Some protein surfaces offer a binder an obvious greasy pocket to fill. This one offers a mixed strip: a loop rich in glycine with an acidic residue in it, a second acidic residue some way off, and between and around them prolines, alanines and exposed backbone. A binder has to answer charge with charge, cover small nonpolar patches, and satisfy backbone groups that no change in the target's side chains would remove.

The target is RsmD, the bacterial enzyme that methylates a specific guanine in 16S ribosomal RNA. The binder is a small helical protein of 67 residues. Nothing here has been measured in a lab: the structures are computed, and each effect is called from a structure prediction model's score for the interface.

Target sequence: MRIIAGEWRGRAIAAPSGDATRPTSDRAREALFSMLASRLGSFEGLRVADLFAGTGALGLEALSRGAAHCSFVEQDRAAVETLRGNVAKLGAGDRADVRAQSALHPLPGPFDLLLIDPPYASGLGGEALAAWRGTLAPGAWVSVETGARETVAAEGFTLEAERSYGKAKISLLTRDA

Starting binder: SKEELIKEIRQVIRQIADARWRLYRLYQEAAARGASPRLVESMAEIIEFLFRLRRRYGRLLQELKAA

Backbone model:
């Protein structure tokens, strides 16, 4: 798995155990960040939270593109160990906060960008949206990855864009006033 | 040069983001301590303006890189 753009472009990071990086996974991540760049204009100086972070691919990409800080939330111990290894490998320690806890328990914030990639067909994406709504700065953006047929329960949010990529769907949202 | 201009615009974007972050912290503290609704609302409006300004400079940066 490789960082796509920015300071760490082309750098390898550890993949989840069992599988190498797959082309559709890379395409989905590339498409997500292209959509975000269009909405955000730039990642420079943003404060990011990466929920269900796994190995940190999404949050590390945001940092590589100029985000000031990323909080990574992941409860699986093996994934947290891999994530901390990736943070160390890239020298990202100053800008990364790795929290070994449930993504349904929000951090204090504020955040400009929330990246949510929950287990497929779990419904946890909508639960995380509800739990983290209060942590979002005015003008913040949220991405949620779900299964292609899964509806995101997003009370208090406006759906701004939605695109399907194979069996997955990316939804971009903003918080209602 | 174009490269120097890009570097300067990136620095401006970082400065705006930092100012917005500082003001947001103050806004949260003021709200928690029961500051006047007018003051809290004024801080919120400035925070939103800084977000929009940062975004506009981000778009300028993308236009410059594409030129």
């Amino acid at each position: 798995m490789r960082i796509i753009a920015g300071e760490w472009r082309g750098r390898a990071i550890a993949a989840p155990s069992g599988d190498a990086t797959r082309p559709t996974s890379d395409r989905a991540r590339e498409a997500l960040f292209s959509m975000l760049a269009s909405r955000l204009g730039s990642f420079e100086g943003l404060r990011v939270a990466d929920l269900f972070a796994g190995t940190g691919a999404l949050g590390l990409e945001a940092l590589s593109r100029g985000a000031a800080h990323c909080s990574f939330v992941e409860q699986d111990r093996a994934a947290v160990e891999t994530l901390r290894g990736n943070v160390a490998k890239l020298g990202a320690g100053d800008r990364a906060d790795v929290r070994a806890q449930s993504a349904l328990h929000p951090l204090p914030g504020p955040f400009d960008l929330l990246l949510i990639d929950p287990p497929y067909a779990s419904g946890l994406g909508g639960e995380a949206l509800a739990a983290w709504r209060g942590t979002l700065a005015p003008g913040a953006w949220v991405s949620v990855e779900t299964g292609a047929r899964e509806t995101v329960a997003a009370e208090g949010f406006t759906l701004e864009a939605e695109r399907s990529y194979g069996k997955a769907k990316i939804s971009l949202l903003t918080r209602d006033a | 040069s174009k490269e120097e201009l890009i570097k300067e615009i990136r620095q401006v974007i970082r400065q705006i983001a930092d100012a917005r972050w500082r003001l947001y912290r103050l806004y949260q503290e003021a709200a928690a301590r029961g500051a006047s609704p007018r003051l809290v609302e004024s801080m919120a409006e400035i925070i939103e303006f800084l977000f929009r300004l940062r975004r506009r400079y981000g778009r300028l940066l993308q236009e410059l890189k594409a030129a």

Two binder helices make the contact. On helix 1, R10 and R14 form salt bridges with the target's E44, I13 packs against that same residue, and A17 sits on G45. Further along, R20 pairs with D112 and hydrogen-bonds to the backbone of P138, W21 covers R47 and P110, and Y24 lies over P110, A137 and P138. On helix 2, I47 packs on P138 and F51 on G139. R54 hydrogen-bonds to the backbone of L40 and S42 while packing on L46, and R55 and Q62 reach the backbone of R39 and G41. This is the first working design.

The first variant carries the substitutions R10T and R20E, and it is predicted to strongly destabilize the complex. In the working design both arginines face acids, R10 at E44 and R20 at D112. The variant's own pose is too uncertain to read, so its new contacts are unknown. A likely reason is charge: glutamate at position 20 would set one negative group against another. The two changes came together, so their shares can't be separated, and the working design stays as it was.

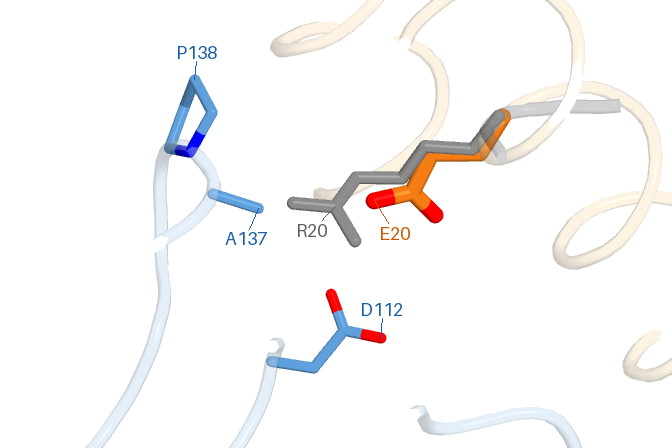
R20E with the target's D112, A137 and P138, the variant laid onto the earlier design's pose; the old side chain is gray, the new one orange and the target's residues blue. Each close-up shows one of several predicted models, with close polar atoms joined by dashes; the description keeps to bonds found in a majority of the models.

Helix 2 changes in the variant with F51L and R54N, which is predicted to destabilize the complex. F51 had packed on the target's G139, and R54 had held the backbone of L40 and S42 and leaned on L46. No trustworthy pose shows what L51 and N54 do instead. Both replacements are smaller, so they may simply cover less of the target. The working design is unchanged.

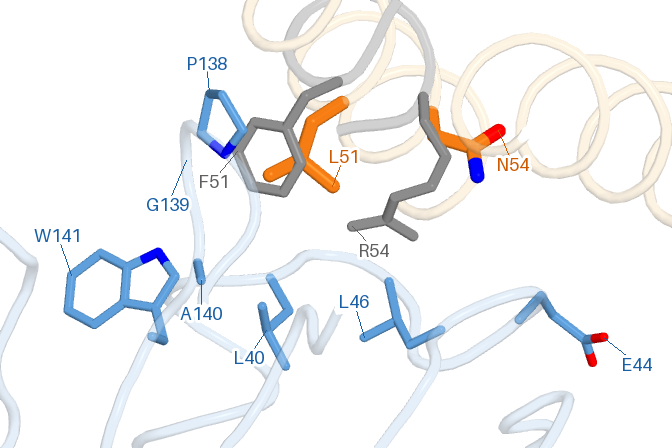
R54N and F51L, drawn with the target's L40, E44, L46, P138, G139, A140 and W141.

Three substitutions, R20I, G58H and Q62T, make up the next variant, and together they are predicted to strongly destabilize the complex. R20 is again the residue with most at stake, through D112 and the backbone of P138. Q62 gives up a side chain that bonded to the backbone of G41, while G58 had only grazed G41 and S42. The model is unsure of the new arrangement. Isoleucine has no charge to offer D112, which probably contributes, though three changes at once blur the cause. Nothing is carried forward.

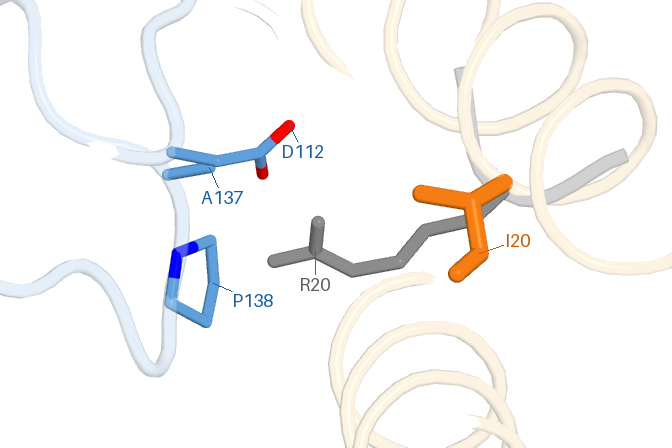
R20I near the target's D112, A137 and P138, with the variant laid onto the earlier design's pose.

R54Y and R55K, neighbors on helix 2, are predicted to stabilize the complex. Y54 hydrogen-bonds to the backbone of S42 and E44 and packs on S42, E44 and L46, where R54 had packed only on L46. K55 loses the bond R55 made to the backbone of R39 and keeps only light contact with R39, L40 and G41. The tyrosine's aromatic ring may explain the gain by covering more of the loop, but the pair was not tested apart. Both substitutions enter the working design.

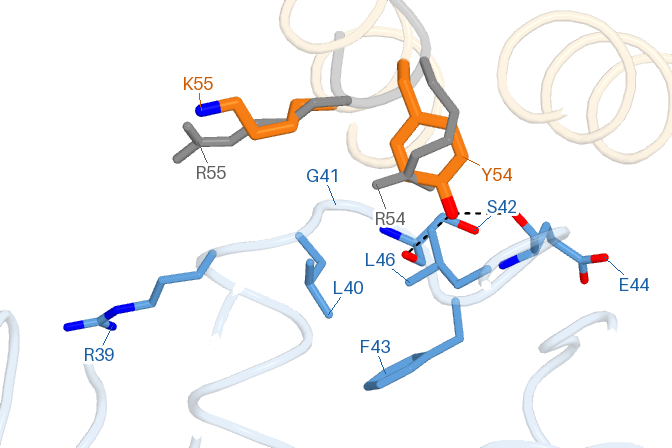
R54Y and R55K beside the target's R39, L40, G41, S42, F43, E44 and L46.

With R14W and A17R on helix 1, the complex is predicted to be strongly destabilized. R14 had paired with the target's E44, and A17 had rested on G45. Where W14 and R17 would settle is not resolved with any confidence, and the old contacts alone don't explain so large a loss. The working design keeps R14 and A17.

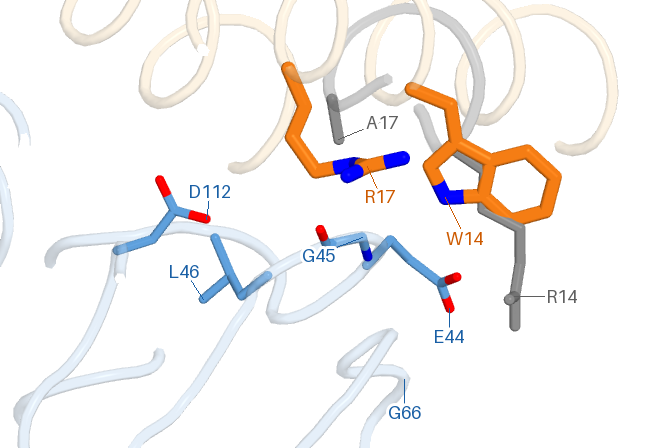
A17R and R14W, shown with the target's E44, G45, L46, G66 and D112.

R20L and R59E form the next variant, which is predicted to strongly destabilize the complex. R59 had made only slight contact with G41, whereas R20 held both D112 and the backbone of P138. The pose is again unreliable. Leucine, like isoleucine, cannot pair with an acid, and that is the plainest explanation on offer, although E59 may add to the damage. The working design stands.

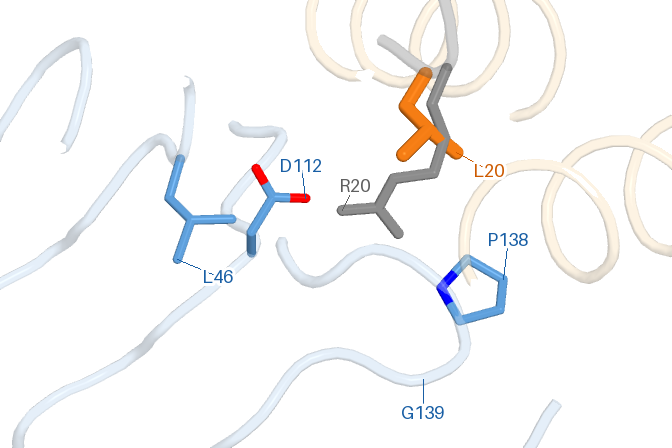
R20L with the target's L46, D112, P138 and G139.

R20K keeps the positive charge, and here it comes with Q28D. The variant is predicted to destabilize the complex, though less severely than the one with leucine. This time the pose is readable: K20 still forms a salt bridge with D112 but no longer bonds to the backbone of P138. D28 loses the light touch Q28 had on P110, while Q62 gains a bond to the backbone of G41. Lysine has fewer groups for hydrogen bonding than arginine, which may be why charge alone falls short. R20 and Q28 remain in the working design.

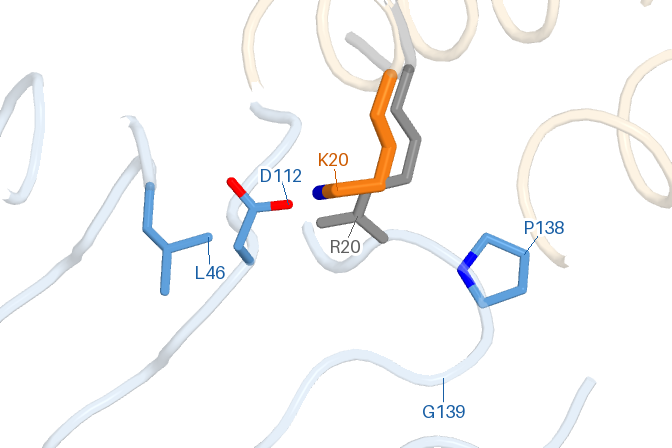
R20K and the target's L46, D112, P138 and G139.

The variant with R20H and W21Q is predicted to strongly destabilize the complex. It touches two adjacent parts of the site: R20 at D112 and P138, and W21 on R47 and P110. Neither new side chain can be placed with confidence. Histidine is mostly uncharged at neutral pH, so it is probably a poor partner for D112; what Q21 contributes can't be told. The working design is kept.

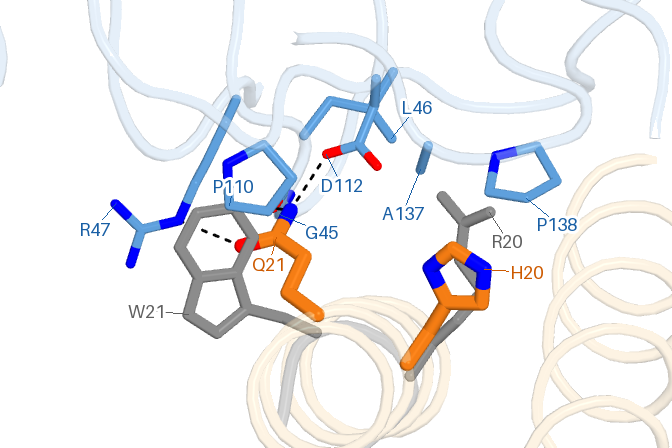
W21Q and R20H, with the target's G45, L46, R47, P110, D112, A137 and P138.

Y24R, paired with R59K, is predicted to strongly destabilize the complex. Y24 had packed on P110, A137 and P138 and bonded to the backbone of L136. R24 finds plenty to do, with a salt bridge to D112, a bond to the backbone of F111, and packing on P110, D112 and A137. It gives up P138 and L136, however. K59 still only brushes G41, and Q28 gains a bond to the backbone of G134. The likely lesson is that a charged chain is a poor swap for an aromatic ring on this proline and alanine surface, even when it finds an acid. The working design does not change.

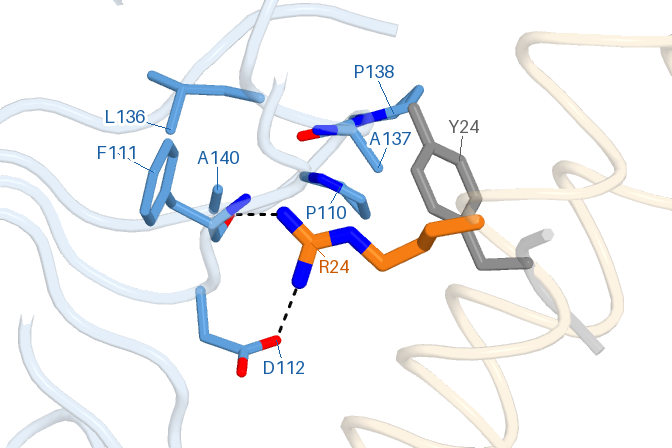
Y24R among the target's P110, F111, D112, L136, A137, P138 and A140.

R14H and Y24F together are predicted to destabilize the complex. H14 replaces the salt bridge to E44 with a hydrogen bond, and adds packing on G45 and a bond to its backbone. F24 packs on P110, L136, A137 and P138 but, having no hydroxyl, loses the bond to the backbone of L136. These contacts look nearly as full as before and don't clearly explain the decline. Neither substitution is kept.

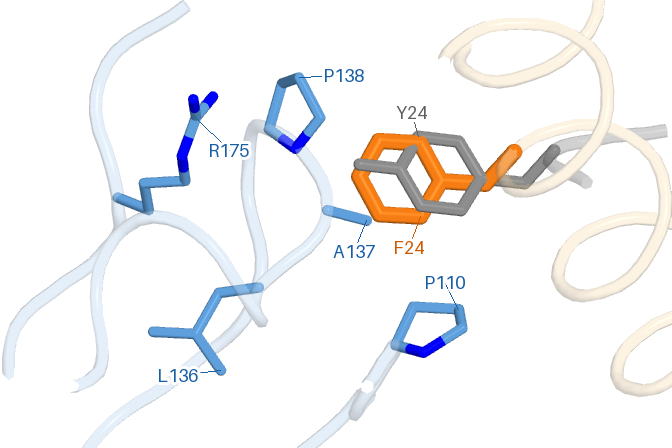
Y24F on the target's P110, L136, A137, P138 and R175.

With R14N and R59F, the predicted stability of the complex is essentially unchanged. N14 hydrogen-bonds to E44 and to the backbone of G45, but the salt bridge is gone. F59 now packs on S38, R39 and G41, and Q62 bonds to the backbone of A37 and G41. The new contacts may offset the lost charge pairing. With no gain to carry forward, the working design keeps R14 and R59.

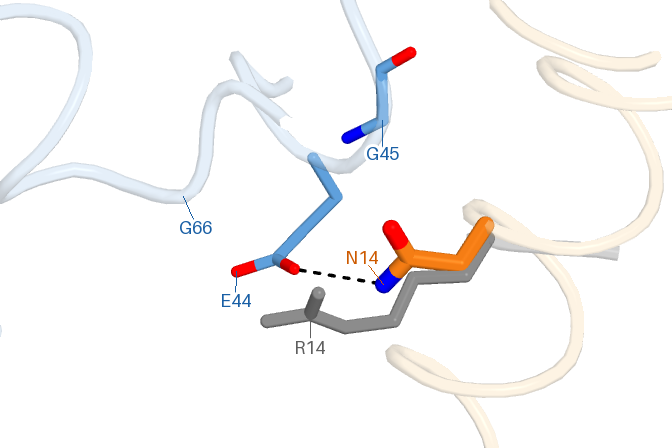
R14N facing the target's E44, G45 and G66.

Y24F returns in a new pairing, with F51M, and this variant is predicted to stabilize the complex. F24 packs on P110, T135, L136 and A137, giving up Y24's contact with P138 and its bond to the backbone of L136. M51 stays on G139, as F51 was. Elsewhere Q28 gains a bond to the backbone of G134 and K55 packs on R39, while R20 loses its bond to the backbone of P138. A plausible reading is that the ring matters more than the hydroxyl at position 24, but M51 may share the credit. Both substitutions join the working design.

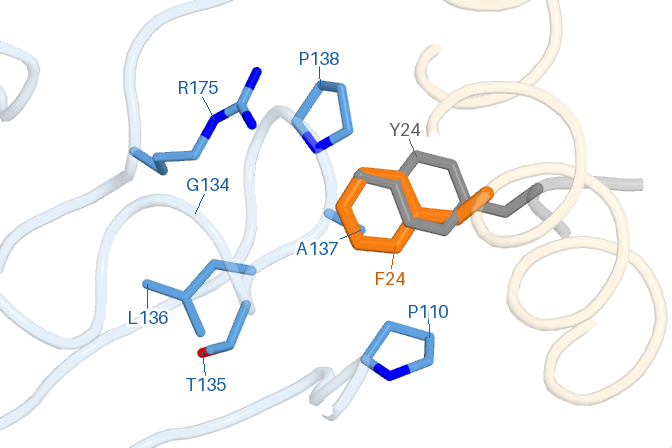
Y24F with the target's P110, G134, T135, L136, A137, P138 and R175.

R25I and Y54K are predicted to strongly destabilize the complex. I25 packs on P110 just as R25 did. K54 still bonds to the backbone of S42 and E44 but packs only on L46, no longer on S42 or E44. R14 also stops packing on E44, and W21 loses a bond to the backbone of P110, while R20, Y27 and E48 all gain contacts with P138. The loss of the aromatic ring at position 54 is a reasonable suspect, although R25I can't be cleared. The working design keeps R25 and Y54.

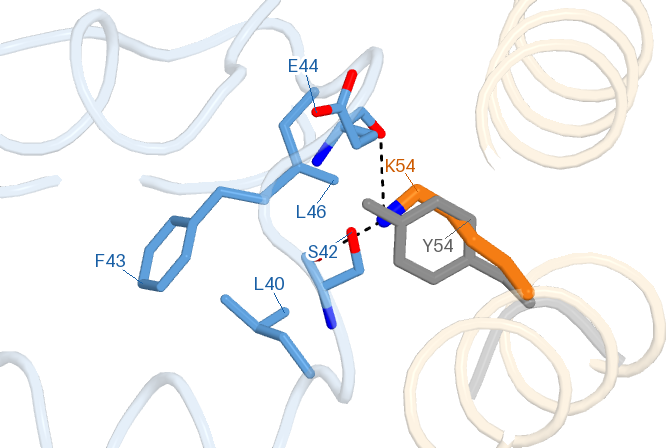
Y54K beside the target's L40, S42, F43, E44 and L46.

A17M and Q62E are predicted to stabilize the complex. M17 packs on D112 instead of G45, and E62 hydrogen-bonds to S42 and packs on it, where Q62 had made only slight contact with G41. R20 regains the backbone of P138, W21 packs on D112, and Y27 packs on P138. There are losses too: R14 no longer touches E44, and D18 drops its salt bridge with R47. Methionine's longer side chain may help by covering surface that alanine can't, but the two changes were not separated. Both are carried forward.

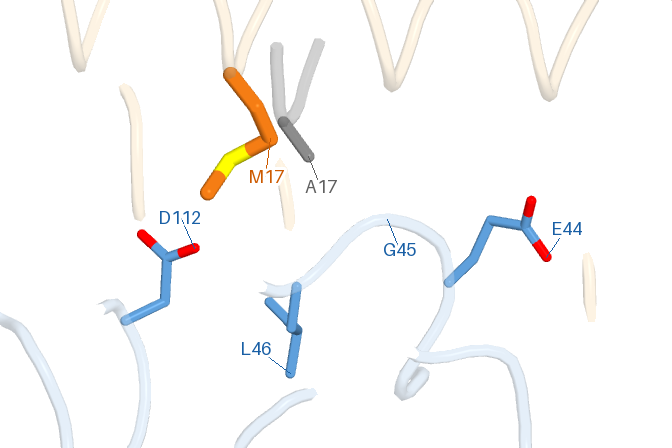
A17M with the target's E44, G45, L46 and D112.

R10K, W21A and R59M make up a triple variant that is predicted to stabilize the complex. K10 still packs on E44, though without the salt bridge R10 made. A21 barely reaches R47 and P110, where W21 had packed on both and on D112 and hydrogen-bonded to D112. M59 has only slight contact with G41. M17 gains a bond from its own backbone to R47, and K55 loses one to the backbone of R39. Fewer contacts with a better prediction is a puzzle the contacts don't solve. All three substitutions enter the working design.

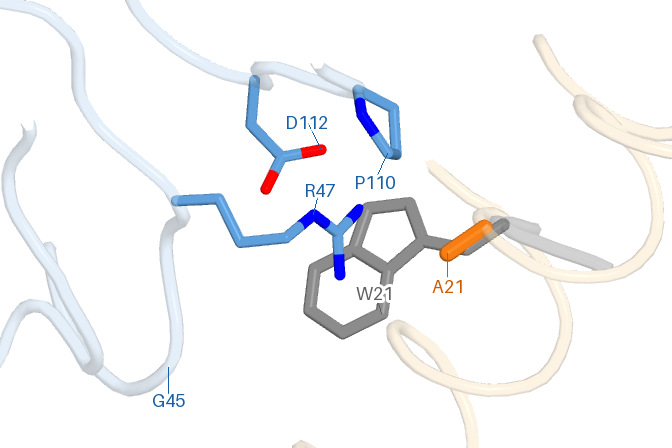
W21A near the target's G45, R47, P110 and D112.

That last working design is the best of the run, and it is predicted to be far more stable in complex with the target than the starting binder.

Final binder: SKEELIKEIKQVIRQIMDARARLFRLYQEAAARGASPRLVESMAEIIEFLMRLYKRYGMLLEELKAA

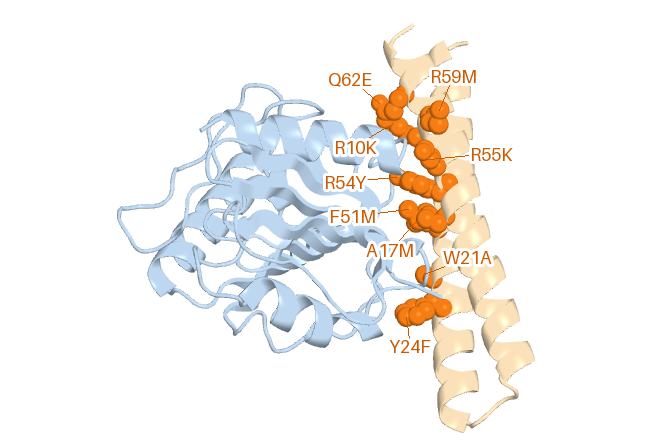
The whole final complex, target in pale blue and binder in pale orange, with the side chains that differ from the start as orange spheres.

What does this target want from a binder? Above all, the predictions favor arginine at position 20, facing D112 and the backbone of P138. Glutamate, isoleucine, leucine, histidine and lysine all did worse there, lysine less severely than the rest, though each came with another change. An acid or a greasy side chain is best avoided at this spot.

Position 24 favors an aromatic residue over P110, L136 and A137. Phenylalanine appears in one losing pair and one winning pair, so its edge over tyrosine is unproven, but arginine fared badly. Position 54 favors tyrosine against S42, E44 and L46; asparagine and lysine both appeared in weaker variants, and lysine did so even while keeping its backbone bonds.

Other positions give softer advice. Position 17 favors methionine over arginine, and position 62 favors glutamate, which bonds to S42. A positive residue at position 10 suits E44, and lysine serves there as well as arginine may. Position 14 is less demanding than its salt bridge suggests, since asparagine came out level in its pair and R14 has no listed contact in the final design. At position 21 a large aromatic side chain is not required, as alanine sits in the best design. I13, I47 and A44 also line the final interface, on E44, on A137 and P138, and on P138 and A177, but none of them was varied, so how much they matter remains open.

The broader lesson is to judge a substitution by whether its chemistry fits the patch it faces, and not by how many contacts it appears to make.